The target is the flagellar export chaperone FliS, from the Bacteroidota/Chlorobiota group.

Target sequence: MKNPHLKYQQQTVMNASPMKIVVKLYDLAIQASWREDDKRLREILSTLIKGLNFDYEISGQLFSLYQYCQELSRKGEYQEIRELLEPLRDAWEQAANTHPVAVGQ

Starting minibinder: NIEEKVGLNIIRSAHKTFLPDEKIEEFLEEIKDDLKNFDKMEKKFEKFLDEYYKKSKDKEKAERDKKKQKLLLFLSYKIFKLFFN

A model of the two together, with the target as the first chain:
């Protein structure tokens, strides 16, 4: 990639643990849910789906959860999305603070 | 030990929006020795939820909340196990 803006983004992401990237995506999704921004929220959930590593057993369940959250977003059920994502966001963050290198998604 | 503390904190977070803090701590105390045995922990959780929602007036909401909490327990446990085999 030759775009200077994309290169800067890649350098920032490369310095962050993959777990912190997942936590950031959850934070952005939760933020979009408060703004009731359906398109942005579904785009972030699609990014989480694309980032799944199906070598891990949990990835099938996460895939179903993210798809369900996309459906909820289309229905405007943003509080239910937060009920599901906030606990998982906290779980990923606590894991990242203890084991900053591992990527389970 | 830090592994146990992280595991309990992850589970605590999974239920904050559904259960009062005192009920969450009651459940955590019951399962603190079962963090390496998901089947045992899950059976204890199902009994705990059945008792908590036994007198719920809105049975459909209670069933939806139990289902969400069971899913969140499963996912939280799997996240924990990614780092603490």

All structures and binding outcomes here are computed predictions, not measurements.

Problem: What happens with leucine in place of Ile79, in the binder's fourth helix?

Solution: Predicted affinity falls sharply. Isoleucine rests against the target's Ala91 and Trp92, whereas leucine trades Ala91 for the target's Ile58. Trp92 also loses binder Leu82 and gains binder Phe83. The two isomers are similarly hydrophobic, so shape probably matters here.

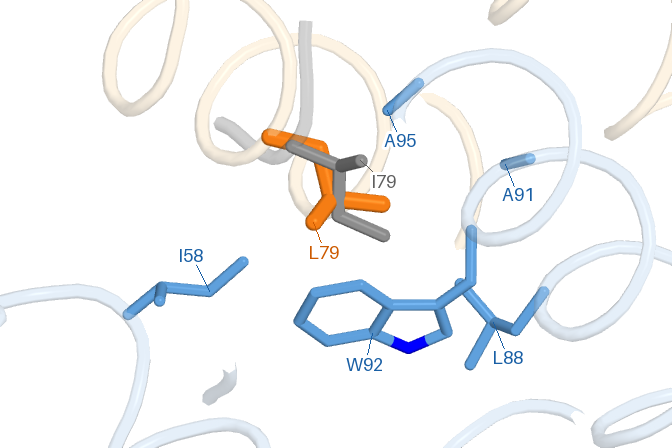
Leucine (orange) in place of Ile79 (gray), with target Ile58, Ala91 and Trp92 in blue. These views use one predicted model apiece and draw its polar contacts as dashes; only those that persist from model to model count as bonds in the text.

Problem: How does tryptophan fare in place of Phe83, at the end of that helix?

Solution: It is superior by the score and becomes the parent sequence. The larger ring keeps the target's Met19 and His99 and reaches its Pro100, though a backbone hydrogen bond to His99 disappears. Binder Asn9 and Ile10 gain packing against target Gln94 and Ala95, which may offset packing lost by binder Leu72 and Ile79.

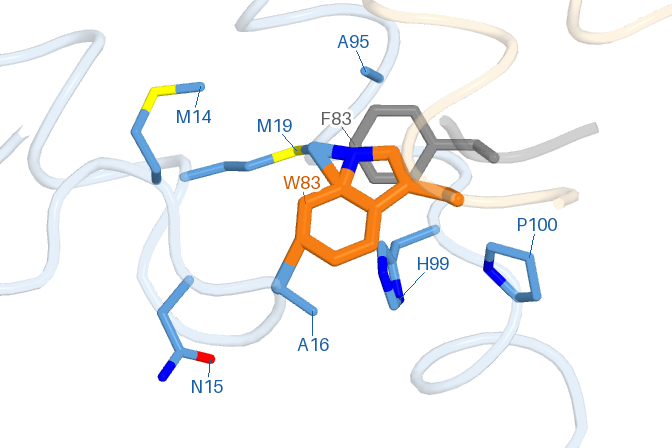
Tryptophan in place of Phe83, near target Met19, His99 and Pro100.

Problem: What about asparagine in place of Ser13, in the binder's first helix?

Solution: Predicted affinity falls. Serine sits against the target's Asp90, while asparagine only grazes it and nearby Pro87. Binder Asn9 and Ile10 lose their new packing, suggesting that the larger side chain unsettles this helix.

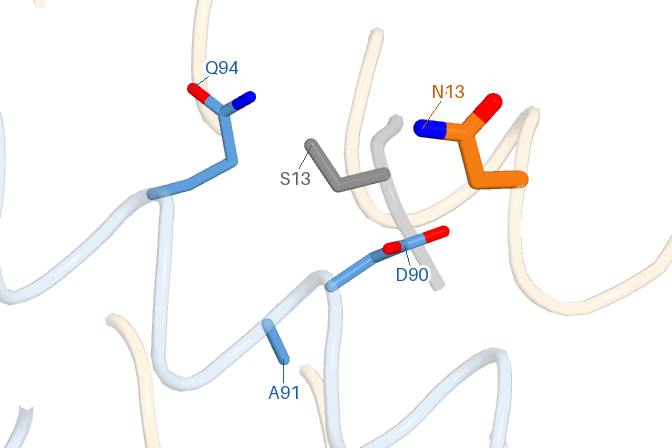
Asparagine in place of Ser13, near target Asp90, Ala91 and Gln94.

Problem: What does alanine do in place of Lys68, in the binder's fourth helix?

Solution: The variant is far inferior by the score, with no reliable binding position predicted. Lysine forms salt bridges with the target's Glu80 and Glu83 and lies against its Leu84. Alanine has neither the charge nor the reach, which probably removes an anchor.

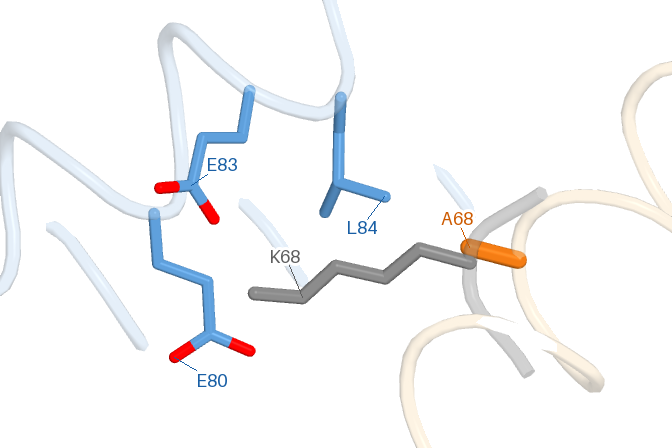
Alanine in place of Lys68, with target Glu80, Glu83 and Leu84.

Problem: How does leucine in place of Ile79 fare now that the binder carries Trp83?

Solution: Predicted affinity again falls steeply. The parent's isoleucine touches the target's Trp92, but the variant cannot be placed with confidence. Leucine seems to fit poorly with either ring at binder position 83.

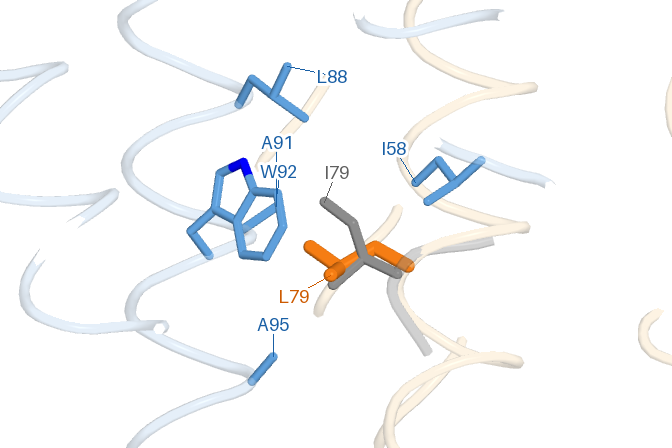
Leucine in place of Ile79, with target Ile58, Leu88 and Trp92.

Problem: What follows from leucine in place of both Phe18, in a binder loop, and Lys68?

Solution: The pair is far inferior by the score, and its docking is uncertain. Phe18 only brushes the target's Glu83, while Lys68 pairs with that residue and target Glu80. Losing the charge is a plausible cause, though this trial cannot separate the substitutions.

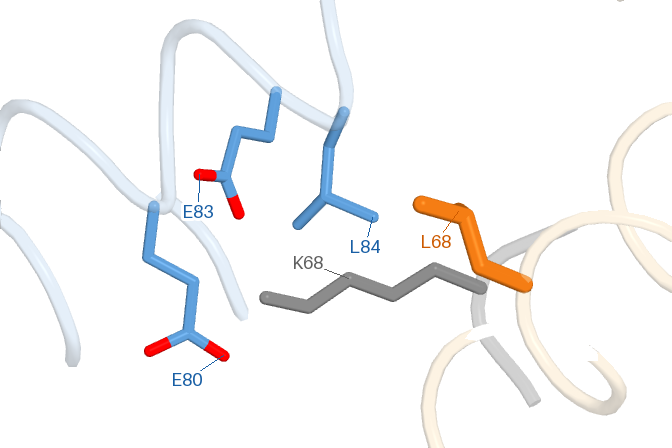
Leucine in place of Lys68, with target Glu80, Glu83 and Leu84.

Problem: What happens with leucine in place of the binder's Ser13?

Solution: Predicted affinity falls a long way. Leucine still meets the target's Asp90, and contacts are gained elsewhere, so contacts alone do not explain the result. A greasy group may be unwelcome beside a carboxylate, and both replacements tried here are larger than serine.

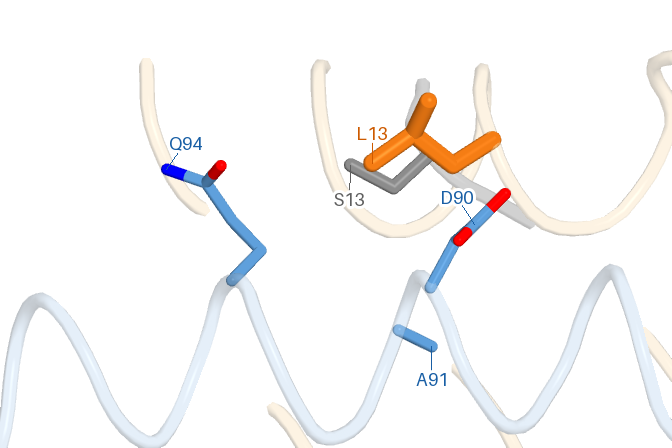
Leucine in place of Ser13, near target Asp90, Ala91 and Gln94.

Problem: What about methionine in place of Phe74 and asparagine in place of Ser76, both in the binder's fourth helix?

Solution: Predicted affinity rises, and both join the parent sequence. Methionine keeps phenylalanine's contact with the target's Gln61. Where serine hardly reaches target Ala91, asparagine nestles against it and hydrogen bonds to the backbone of target Pro87. Binder Lys16 also gains a salt bridge to target Asp90. These polar contacts may explain the gain, but neither substitution is tested alone.

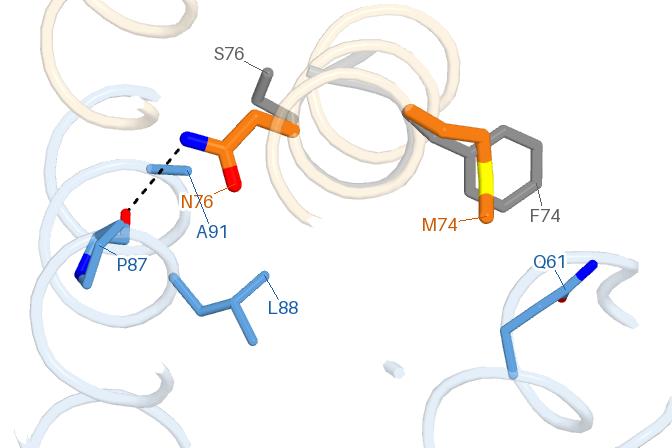
Methionine in place of Phe74 and asparagine in place of Ser76, near target Gln61, Pro87 and Ala91.

Problem: How does the binder respond to threonine in place of both Ile10, in its first helix, and Ile79?

Solution: It is far inferior by the score, and no dependable complex emerges. Ile10 covers the target's Ala91 and Gln94, and Ile79 covers its Ile58, Ala91 and Trp92. Threonine keeps the branching but is smaller and more polar, probably a poor match for this largely hydrophobic surface.

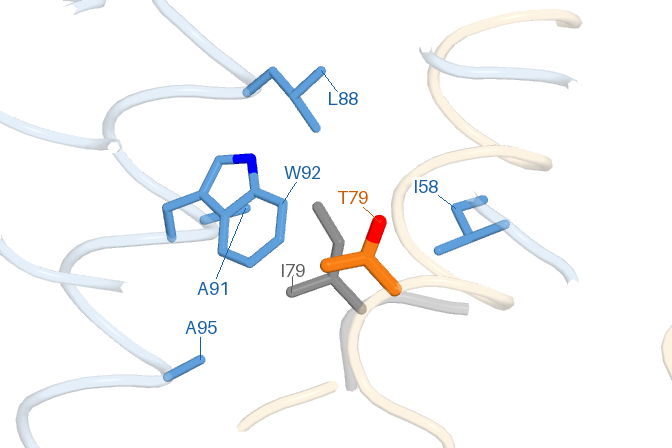
Threonine in place of Ile79, with target Ile58, Ala91 and Trp92.

Problem: What comes of arginine in place of Thr17, in a binder loop, with asparagine in place of Lys78, in the fourth helix?

Solution: Predicted affinity falls sharply. Arginine gains a salt bridge to the target's Glu86 but gives up threonine's hydrogen bond to the backbone of target Glu83 and its contact with Pro87. Asparagine stays against target Ile58 but loses lysine's salt bridge to target Glu57. The new ion pair apparently cannot cover these losses.

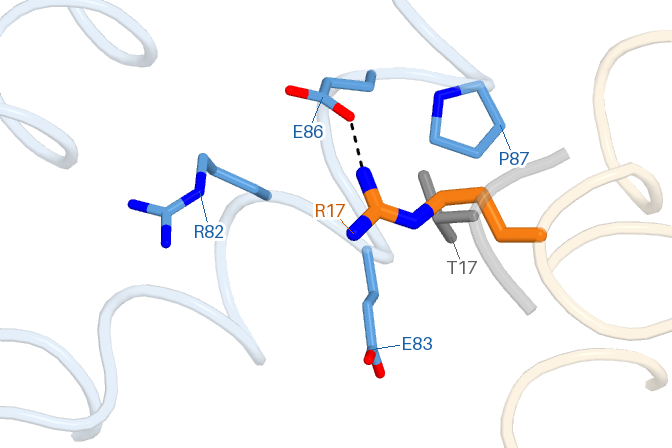
Arginine in place of Thr17, near target Glu83, Glu86 and Pro87.

Problem: What if the binder's fourth helix has methionine in place of Lys68 and isoleucine in place of Leu75?

Solution: The result is far inferior by the score, without a trustworthy bound structure. Methionine cannot form lysine's salt bridges, and isoleucine's different branching may disturb leucine's fit against the target's Ile58, Gln61 and Leu88. Either could be responsible.

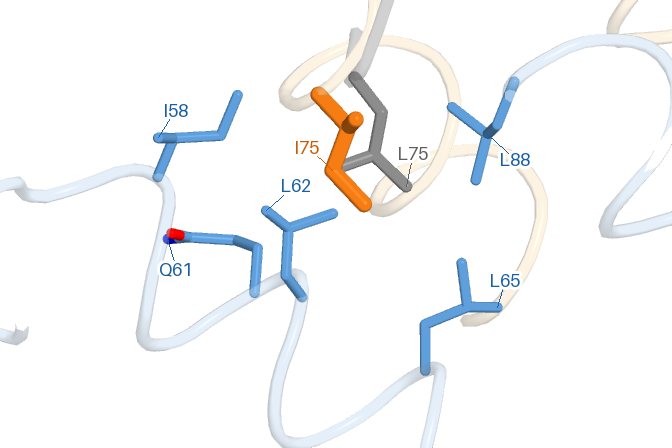
Isoleucine in place of Leu75, with target Ile58, Gln61 and Leu88.

Problem: How does the binder fare with glycine in place of Leu75 and valine in place of Ile79?

Solution: Predicted affinity falls heavily, and the binder's placement is unresolved. Both substitutions remove carbon from the patch covering the target's Ile58, Leu88 and Trp92. Glycine may also destabilize the helix.

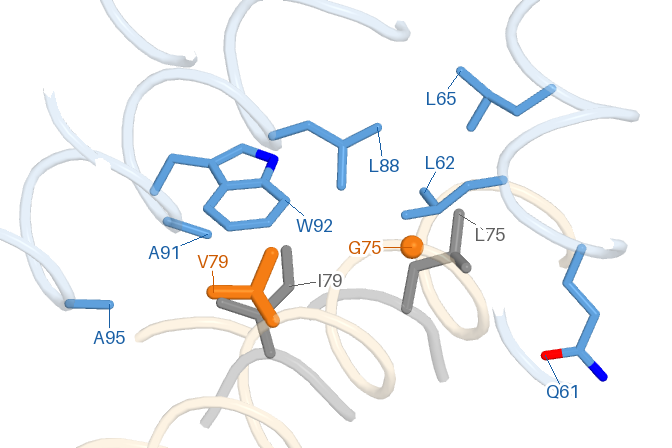
Glycine in place of Leu75 and valine in place of Ile79, with target Gln61, Leu88 and Trp92.

Problem: What about methionine in place of Ile10 and histidine in place of Leu82, late in the binder's fourth helix?

Solution: This pair is inferior by the score. Methionine keeps the target's Ala91 and Gln94. Histidine retains target Tyr56 but leaves Trp92 for Val103 and the backbone of Gly104, in the target's tail. Exchanging hydrophobic packing for a possibly mobile tail may be a poor trade, though binder Asn9 and Lys16 lose packing too.

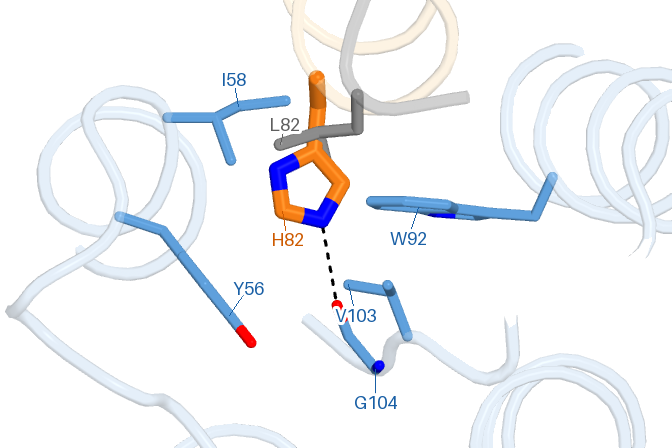
Histidine in place of Leu82, near target Tyr56, Trp92, Val103 and Gly104.

Problem: What happens to the binder with serine in place of Leu75 and leucine in place of Ile79?

Solution: Predicted affinity falls steeply, leaving no convincing complex. Serine puts a small polar group where leucine meets the target's Ile58 and Leu88. The substitution at 79 is already costly alone, so serine's share is unknown.

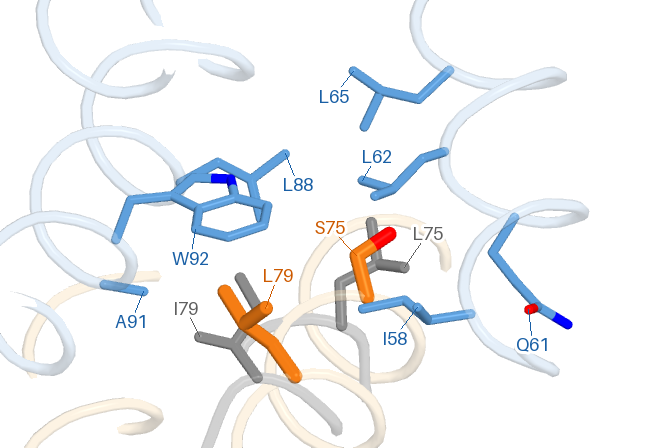
Serine in place of Leu75 and leucine in place of Ile79, with target Ile58, Leu88 and Trp92.

Problem: What do tyrosine in place of Leu72 and lysine in place of Ile79 do to the same binder helix?

Solution: The design is far inferior by the score and cannot be docked reliably. Leu72 normally lies against the target's Leu84, Pro87 and Leu88. Tyrosine may crowd that site, while lysine would bring a charge to the hydrophobic surface around target Trp92.

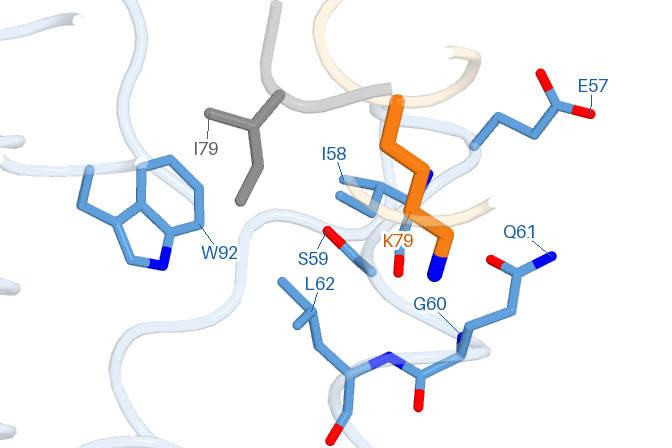
Lysine in place of Ile79, laid onto the earlier design's pose, with target Glu57, Ile58 and Trp92.

Problem: How about histidine in place of Lys16, in a binder loop, with arginine in place of Lys68?

Solution: Predicted affinity falls sharply. Arginine preserves the salt bridges to the target's Glu80 and Glu83 and adds a hydrogen bond to its Tyr68. Histidine touches target Pro87 but loses lysine's contact with Glu86 and salt bridge to Asp90. That points toward position 16, without clearing arginine.

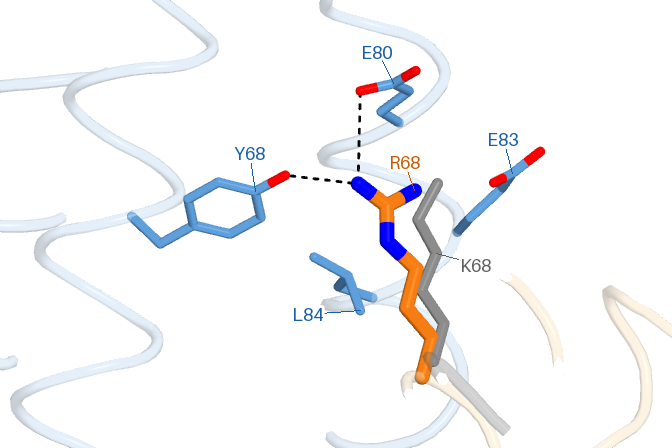
Arginine in place of Lys68, near target Tyr68, Glu80 and Glu83.

Problem: What happens with phenylalanine in place of the binder's Trp83, restoring the starting residue?

Solution: Predicted affinity rises, and the substitution is kept. In the parent sequence, tryptophan now touches the target's Ala95, Thr98 and His99, but no longer its Met19. Phenylalanine gives up Thr98 and reaches target Met19 and Trp92. The preferred ring evidently depends on the rest of the binder, here the changes at 74 and 76.

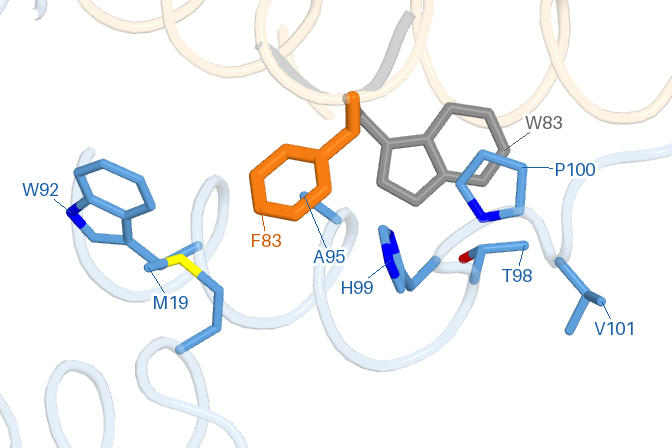
Phenylalanine in place of Trp83, near target Met19, Trp92, Ala95 and His99.

The best design overall is: NIEEKVGLNIIRSAHKTFLPDEKIEEFLEEIKDDLKNFDKMEKKFEKFLDEYYKKSKDKEKAERDKKKQKLLLMLNYKIFKLFFN

It differs from the start only by methionine in place of Phe74 and asparagine in place of Ser76. It is far superior to the start by the score, with a confidently predicted interface.

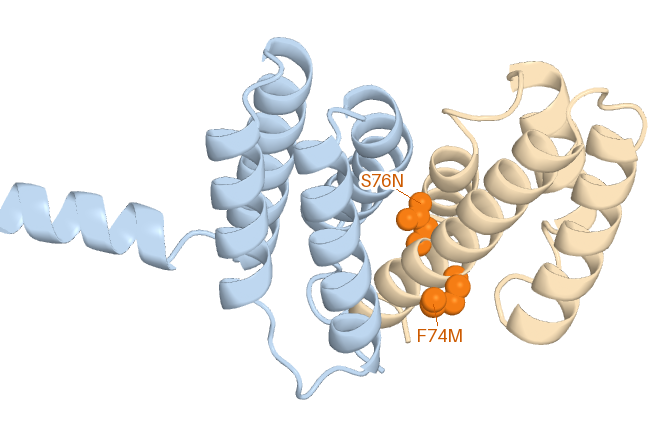
The final complex, with the target pale blue, the binder pale orange, and binder Met74 and Asn76 as orange spheres.

The predictions favor a binder whose fourth helix lays Leu72, Leu75, Ile79 and Leu82 across the hydrophobic surface around the target's Ile58, Leu88 and Trp92. The evidence is clearest for isoleucine at 79, where even leucine is costly. Binder Met74 and Asn76 are favored as a pair, and alongside them phenylalanine suits position 83 better than tryptophan.

Around this core, the predictions favor lysines facing acids: binder Lys68 at the target's Glu80 and Glu83 and, less certainly, binder Lys16 and Lys78 at its Asp90 and Glu57. They disfavor removing those charges, enlarging binder Ser13, and combinations that shrink the core side chains or make them polar.